Tuning a helical minibinder against signal peptidase I

The target was signal peptidase I from Paracoccus, and the starting design was a 66-residue minibinder with three helices.

Target sequence: MLSRRMAGMLALALMPGLGVPGGGAALAQGLCICPLCALGQEKMYRQGSEAMAPGLRAGTCLRVRLGAKGAVPGAVISYQTDAGTDHLMRVVATAGQRIAVMAGVPVIDGVAARQEPLADVEMPAKDAGSVAGCDGAGPCAIARFRETLPGGASYEVLDAGPGSMTDDMAEVTVPAGHVFVMGDHRDNAMDSRIGPELGGPGMVPLARVVGAMIVAPAPAP

Starting design: MTEEEREEERRKLFKEVKKELIEHIGKVYGKSADELSREEIRAFIQNPKNQPILKQKFARFEEIEE

A model of the two together, with the target as the first chain:
């Protein structure tokens, strides 16, 4: 009815003064502020490694909603290792699904995840993963892809090329009460492709899941 | 069958499935299996036209789970 220019000051005074009390909760996405952590519903993490690059770089703050309910294909979860530390990884397959890896591509129930090429990412050699052609002489270019699971979940991954021992994994069925997780930096992650006998987590029990990452809305351009 | 024996059967079947798939890809590209790169195998897997072949080969694992 009255515009800001035409209404004068009354309309302006009403809009700012009726904001949400504790608006930090509505703005906590993407910030290192977690009001709901005090209420026991969320937990905050600071990513400590590049295992979830490119989307979650070292030093990135994120929040999880406690509980295993959000541990669905495509979700990033936190789970507690046997050492008592929490790791952040992406769920790629859930109970009852069959998962294999061929030439670095997840194959789920016989359906390959789609990996569409994107522009490479440059990383220091120490963060590039243990693959040939990146041996400590300055920045390394690492191939980046948009990976889309058969169920439609989509996210970005890094693949440092051939020579990774994790390029191939025999098909297994995800057991009841478990999920299969992968790091997004496919050649710099200790994830479900690596069994406990080699120091990896293998299948992650839902009982070990601390929470699932709260996905913020995409920022405006 | 123990879980350890089942895992070994999965590994054997995966080698067999991978060998058959790589030989098939070789026929498609006019190359022997030895001549295929990881990237050529990846390109085949990424082509949607090849999903039925992939699904057929991987269906064999269902029998191990019983």
């Amino acid at each position: 009815m009255l515009s800001r220019r035409m209404a004068g000051m009354l309309a302006l005074a009403l809009m700012p003064g009726l904001g949400v009390p504790g608006g930090g909760a509505a703005l906590a996405q993407g910030l290192c502020i977690c009001p709901l952590c005090a209420l026991g519903q969320e937990k905050m993490y600071r990513q400590g490694s590049e295992a979830m690059a490119p989307g979650l770089r070292a030093g990135t703050c994120l929040r999880v909603r406690l509980g295993a309910k959000g541990a669905v294909p495509g979700a990033v979860i936190s789970y507690q290792t046997d050492a008592g530390t929490d790791h952040l990884m992406r769920v790629v397959a859930t109970a009852g699904q069959r998962i294999a890896v061929m030439a670095g591509v997840p194959v789920i129930d016989g359906v390959a995840a789609r990996q569409e090429p994107l522009a490479d990412v440059e990383m220091p050699a120490k963060d590039a993963g243990s693959v040939a052609g990146c041996d400590g002489a300055g920045p390394c270019a690492i191939a980046r892809f948009r990976e889309t699971l058969p169920g439609g979940a989509s996210y970005e991954v890094l693949d440092a090329g051939p020579g990774s021992m994790t390029d191939d994994m025999a098909e297994v069925t995800v057991p009841a009460g478990h999920v299969f997780v992968m790091g997004d930096h496919r050649d710099n992650a200790m994830d479900s492709r690596i069994g406990p006998e080699l120091g990896g987590p293998g299948m992650v029990p839902l009982a070990r899941v601390v929470g699932a990452m709260i996905v913020a809305p995409a920022p405006a351009p | 069958m123990t879980e350890e024996e089942r895992e070994e059967e999965r590994r054997k079947l995966f080698k067999e499935v991978k060998k058959e798939l790589i030989e098939h890809i070789g026929k498609v590209y006019g190359k022997s299996a030895d001549e295929l790169s990881r990237e050529e195998i990846r390109a085949f897997i990424q082509n949607p036209k090849n999903q039925p072949i992939l699904k057929q080969k991987f269906a064999r694992f269902e029998e191990i789970e019983e």

All structures and changes in binding described here were computed, not measured.

From helix 1, binder residues F14, K18 and L21 gathered around target M102, and K18 formed a salt bridge with target D168. On helix 2, R38 paired with the target's D159 and D167, I45 rested on its M102 and V105, and R42 and Q46 hydrogen-bonded to its Q115. Helix 3 set F58 against target A100, M102 and V107, while E62 paired with target R98. Each candidate was made by mutating the best design so far.

1. R38Y was predicted to bind more weakly than the starting design and was not kept. The arginine had formed salt bridges with target D159 and D167, whereas the tyrosine variant could not be placed reliably on the target. Losing a positive charge beside those acids may have been costly in this sequence context.

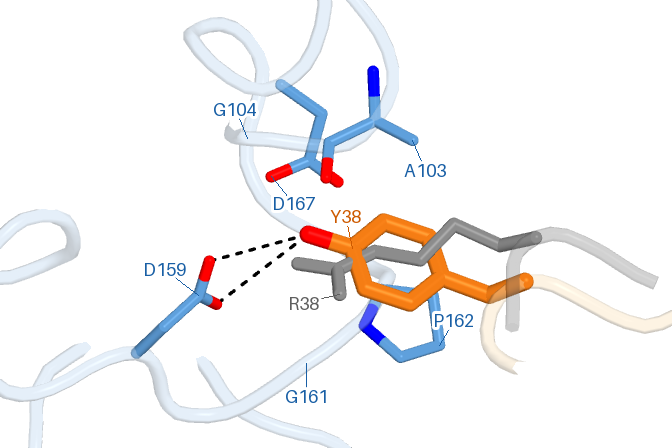
R38Y near target D159 and D167, with the old side chain in gray, the new one in orange and target residues in blue. Here and below, any dashes link polar atoms that lie close in one sampled model; a bond that most other predictions lack is treated as absent in the text.

2. Q51D gave a predicted gain and became the best design so far. On helix 3, the glutamine's hydrogen bond to the backbone of target A112 gave way to a salt bridge with target R114, suggesting that a negative charge suited this spot. Binder E65 also picked up a hydrogen bond to target T173.

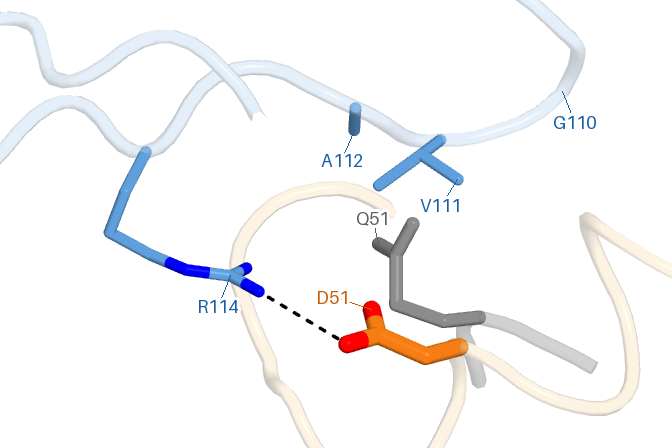
Q51D beside target A112 and R114.

3. With F14V+R38F+I41L+R42D, predicted affinity was far lower, and the candidate was dropped. No dependable model of the complex emerged. The mutations shrank the side chain covering target M102, M169 and A170, removed the partner of target D159 and D167, and put an acid near that acidic patch. Any of these could have contributed.

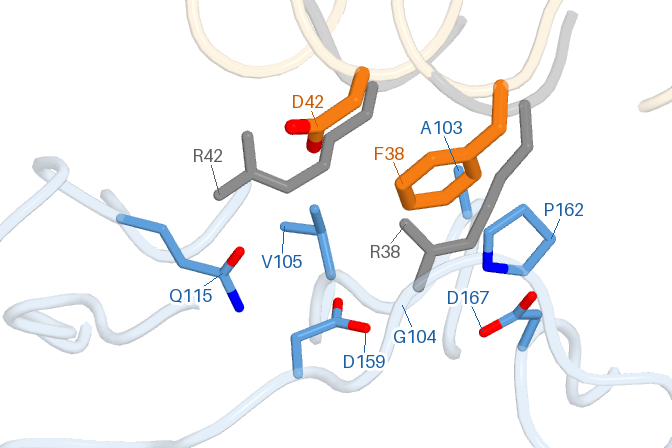
R38F and R42D, overlaid on the earlier design's pose, with target Q115, D159 and D167.

4. E39T+I45Y+F58T+F61K brought a large predicted loss and was set aside. Binder I45 and F58 had covered a hydrophobic surface including target M102, V105 and V107, and F61 had lain against target R98 and E171. Disturbing that packing was a plausible cause, though the variant's position was too uncertain to show new contacts.

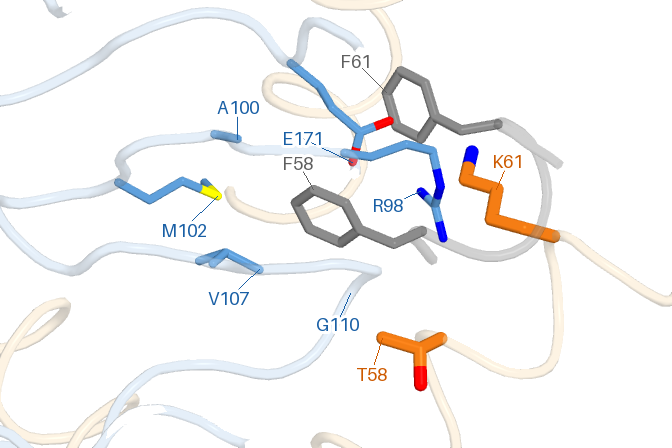
F58T and F61K, overlaid on the earlier design's pose, with target R98, M102, V107 and E171.

5. Q46Y was predicted to bind more tightly and was carried forward with Q51D. The glutamine had hydrogen-bonded to the backbone of target A113 and Q115. Tyrosine gave up those bonds, stayed against target R114 and Q115, and reached target V105 and F145. Contacts also shifted elsewhere, with binder F14 and K18 settling against target D168 and binder L21 leaving target M102, so the ring itself was not necessarily responsible.

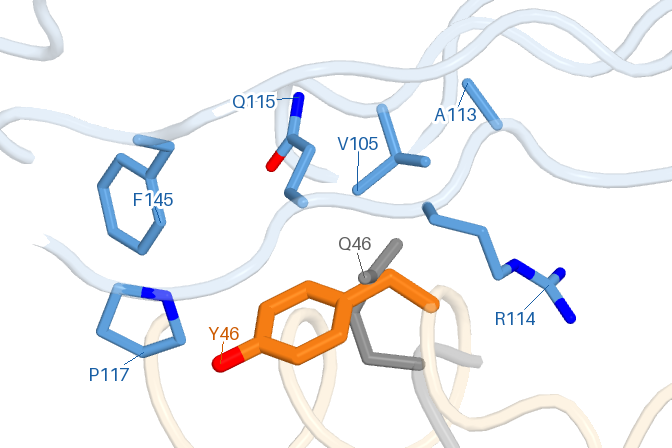
Q46Y among target V105, R114, Q115 and F145.

6. For F14H+R38F+N47D+F58S, predicted binding was sharply reduced, and none of the mutations was retained. Binder F14 and F58 had both lain against target M102. Making them polar, while also removing the charge facing target D159 and D167, probably stripped away too much of the interface. The variant had no trustworthy bound arrangement to inspect.

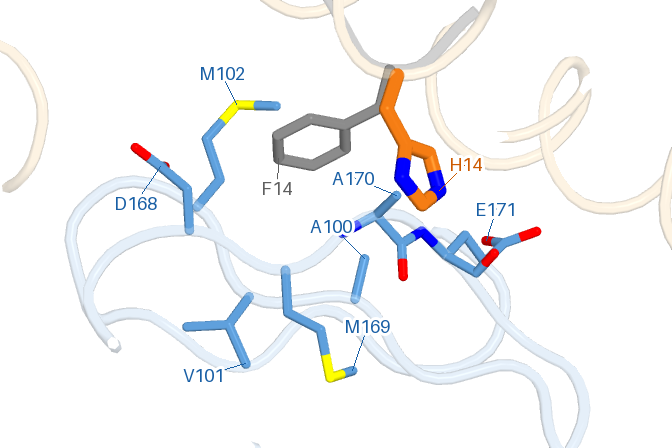
F14H, overlaid on the earlier design's pose, with target M102, D168, M169 and A170.

7. F14L+I45S+D51Y+L54H was predicted to be very harmful and was discarded. It removed the acid paired with target R114 and trimmed the hydrophobic side chains over target M102, while binder L54 had only grazed the target. With no reliable placement of the variant, the loss could not be assigned to one mutation.

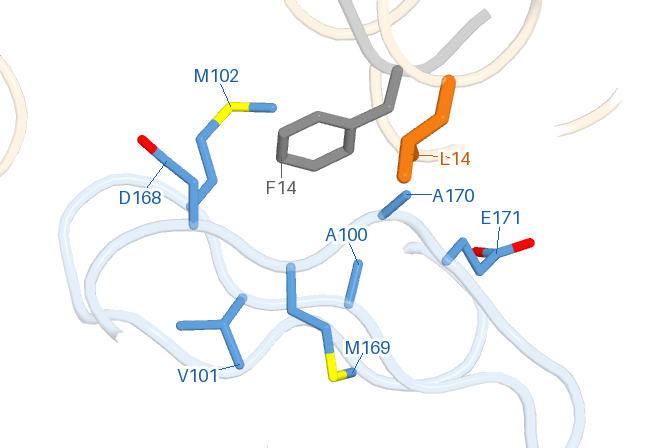
F14L, overlaid on the earlier design's pose, with target M102, M169 and A170.

8. R10G+F14Y+E62Q+E65Y had much lower predicted affinity, leaving the best design so far in place. Binder E62 had touched target R98, and E65 had hydrogen-bonded to target T173; the new contacts could not be established. Glycine may have destabilized helix 1, or the added hydroxyl at position 14 may have fitted poorly near target M102 and M169.

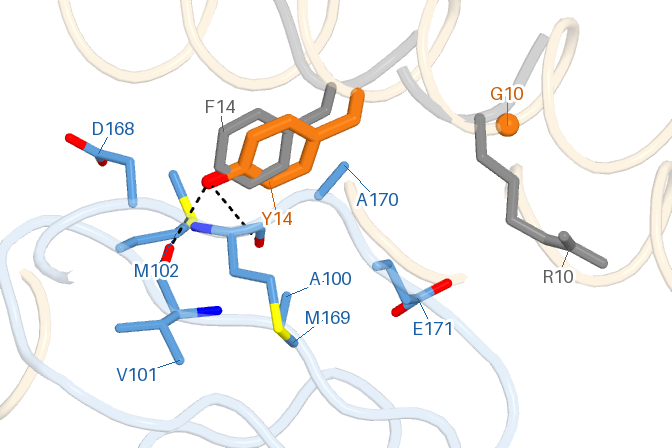
F14Y and R10G with target M102, M169, A170 and E171.

9. P48Q produced a large predicted loss and was not adopted. The proline, at the start of helix 3, had leaned on target R114, and the glutamine variant found no convincing position. Because proline restricts the backbone and often suits the beginning of a helix, it may have supported the binder's shape as well as making that contact.

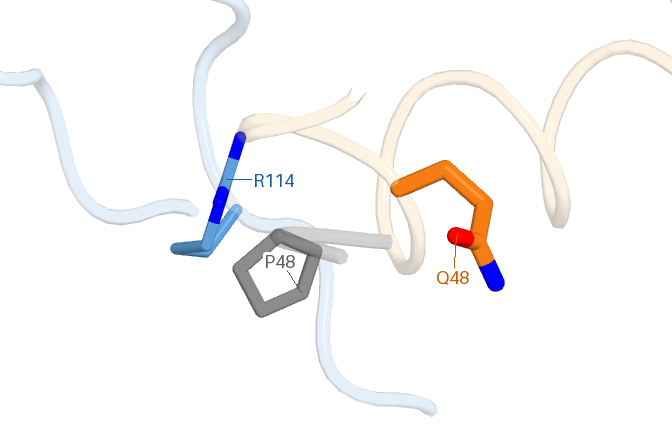
P48Q, overlaid on the earlier design's pose, beside target R114.

10. I41M+P48A+F58L+F61H was predicted to bind far more weakly and was rejected. How it would sit remained unresolved. It again removed the proline next to target R114, and it replaced the phenylalanines lying against target V107 and E171. The result agreed with a role for binder P48 without isolating it.

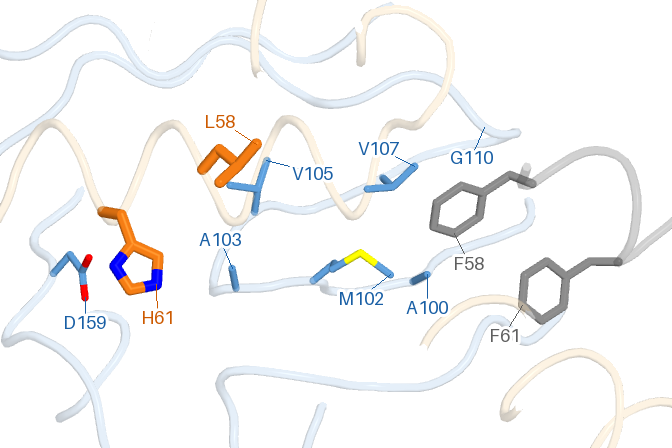
F58L and F61H, overlaid on the earlier design's pose, with target A100, M102 and V107.

11. E65D improved predicted binding and joined the mutations carried forward. Near the end of helix 3, aspartate kept both the negative charge and the hydrogen bond to target T173, while binder R42 lost contact with target F145. A shorter side chain may have been easier to hold in place, but the contacts did not explain the gain.

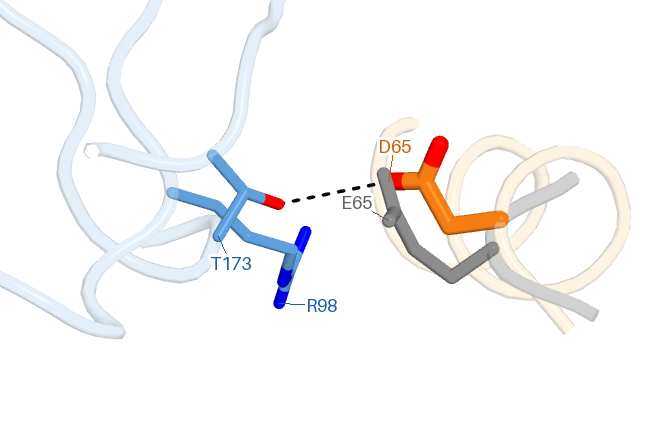
E65D with target R98 and T173.

12. With D51Y, predicted affinity was much lower, so the aspartate stayed. Tyrosine lay against target V111 and A112 and hydrogen-bonded to the target backbone at A112 and R114. However, the salt bridge to R114 disappeared, as did the backbone hydrogen bond from binder Y46 to that residue. The new contacts apparently could not replace the charge pairing.

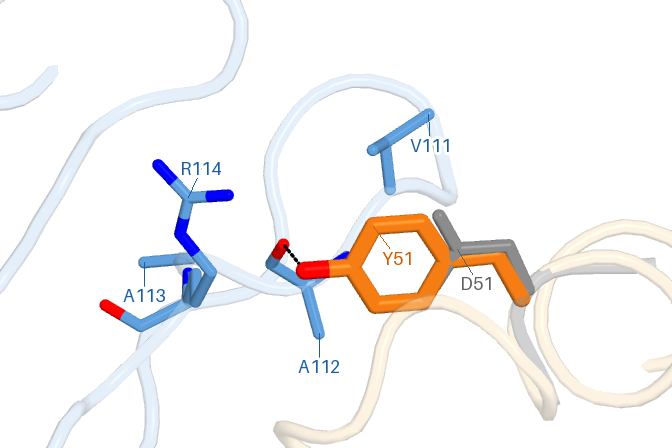
D51Y beside target V111, A112 and R114.

13. F14V+I45V+P48D+F58Q was predicted to be strongly harmful and went no further. Binder F14, I45 and F58 had all met target M102, and their replacements were smaller or more polar. Thinner hydrophobic cover, loss of the proline, or both could have accounted for the result, but no credible complex was available to distinguish them.

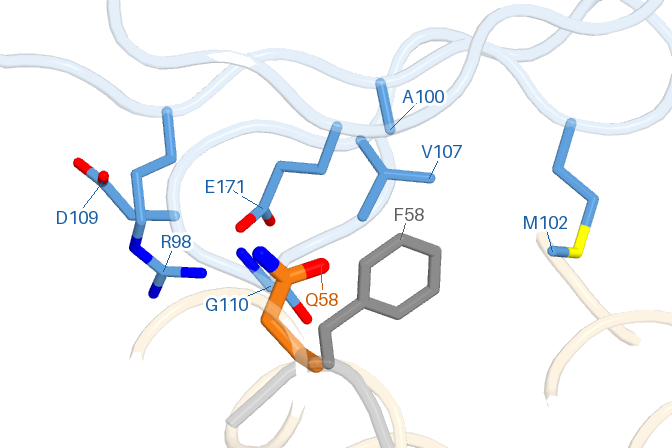
F58Q, overlaid on the earlier design's pose, with target A100, M102, V107 and G110.

14. R38Y+E39Y+R42K+E62K raised predicted affinity, and all four mutations entered the best design so far. Binder Y38 replaced the arginine's salt bridges with hydrogen bonds to target D159 and D167, and also bonded to the backbone of target A103. K42 preserved the salt bridge that R42 had by then formed with target D159, and it touched target F145. Y39 only brushed the surface, and K62 stayed against target R98 without the former salt bridge. R38Y alone had been a predicted loss in candidate 1, so its effect seemed to depend on the accompanying or earlier mutations, unless the other three simply outweighed it.

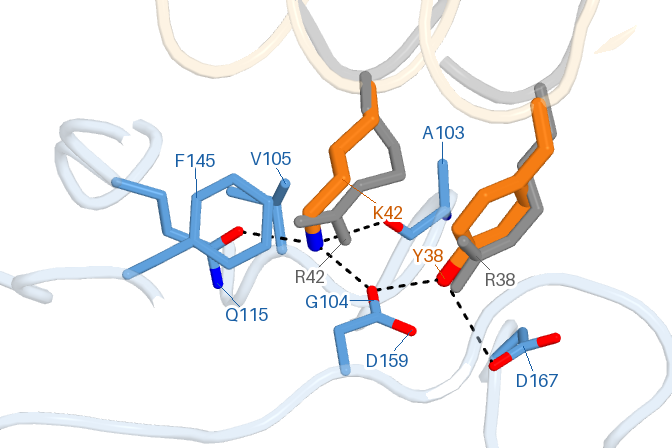
R38Y and R42K among target A103, Q115, F145, D159 and D167.

15. Y46S left predicted binding essentially unchanged, and the tyrosine was retained. Serine no longer reached target P117, but it still touched target V105, R114 and Q115 and kept the backbone hydrogen bond to R114. Binder Y39 and I41 gained contacts with target F145 and A103, respectively, which may have compensated. A large ring thus appeared unnecessary at position 46.

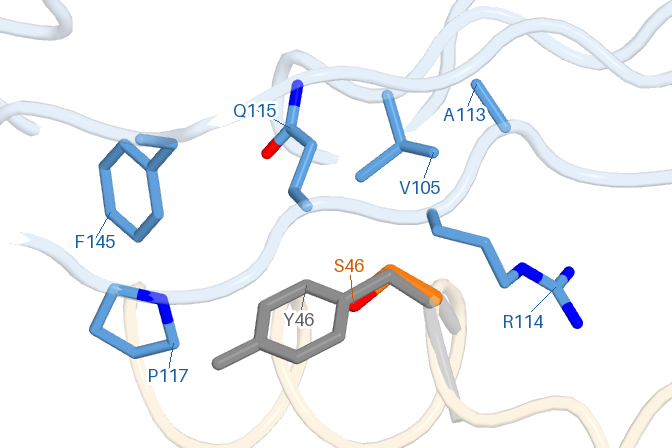
Y46S with target V105, R114, Q115 and P117.

16. N47F led to a large predicted loss and was left behind. In the loop between helices 2 and 3, both asparagine and phenylalanine made only glancing contact with target R114, so the interface offered no explanation. Asparagine readily adopts turn conformations and may have mattered to the shape of the loop.

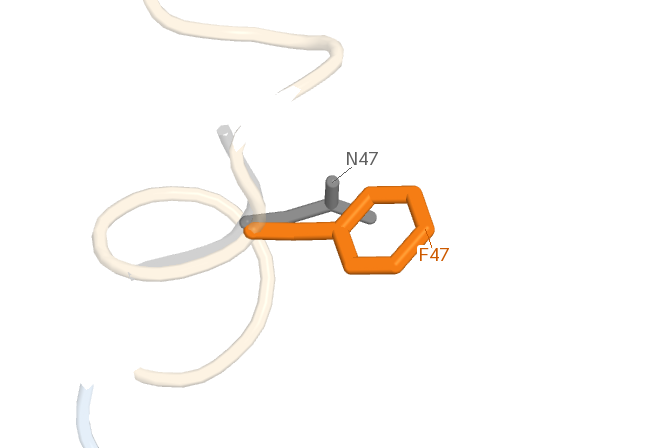
N47F, with no target residue near enough to be drawn.

17. Y38Q+Y39F+F61W+D65R was predicted to bind much more weakly and was not taken up. It removed the tyrosine bonded to target D159 and D167, enlarged the ring beside target E171, and reversed the charge next to target T173. The modelled complex was too uncertain to suggest which change mattered most.

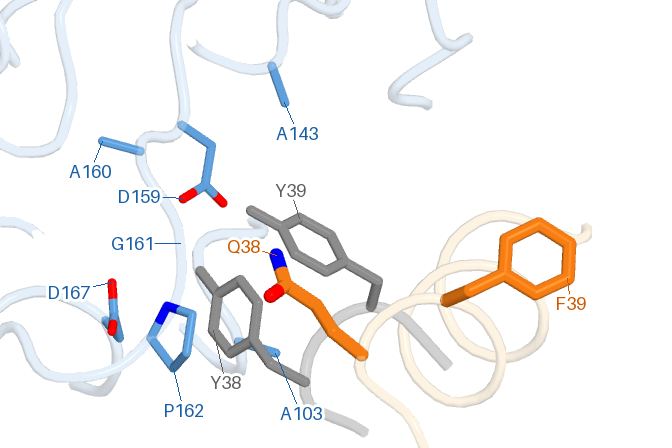
Y38Q and Y39F, overlaid on the earlier design's pose, with target D159, G161, P162 and D167.

18. K18V greatly reduced predicted binding, and the lysine was kept. It had stretched along target M102 and formed a salt bridge with target D168, whereas valine scarcely reached M102. Binder F14 also lost contact with target V101. Lysine probably suited this site by combining a long nonpolar stem with a charged tip.

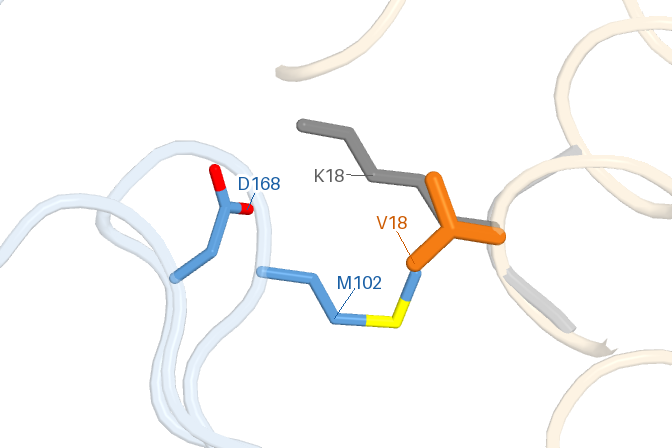
K18V beside target M102 and D168.

The best design overall was candidate 14, which carried R38Y+E39Y+R42K+Q46Y+Q51D+E62K+E65D. Its predicted affinity was far higher than that of the starting design, and its interface was modelled with confidence.

Final design: MTEEEREEERRKLFKEVKKELIEHIGKVYGKSADELSYYEIKAFIYNPKNDPILKQKFARFKEIDE

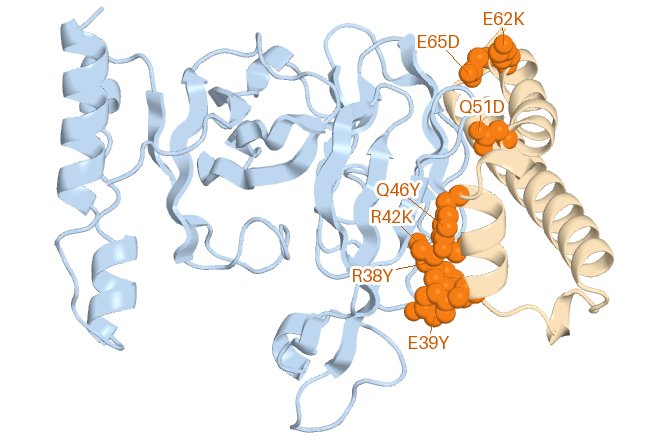
The whole final complex, with the target in pale blue, the binder in pale orange and side chains that differ from the start as orange spheres.

For this target, the predictions favored a hydrophobic center bordered by matched charges. Binder F14, I45 and F58 covered the target surface around M102, V105 and V107, although these positions were only ever mutated alongside others. The clearest single-mutation evidence supported a long, positive side chain at binder position 18 facing target D168, and an acid at position 51 facing target R114. Aspartate was also preferred to glutamate at position 65, beside target T173.

At the target's D159 and D167, the predictions favored hydrogen-bond donors with a positive charge nearby, supplied together by binder Y38 and K42. Position 46 accepted either tyrosine or serine. The changes to avoid, by the same predictions, were shrinking the central hydrophobic residues or making them polar, trading the salt bridges at positions 18 and 51 for uncharged side chains, and replacing N47 or P48, which seemed to matter far more than their modest contacts suggested.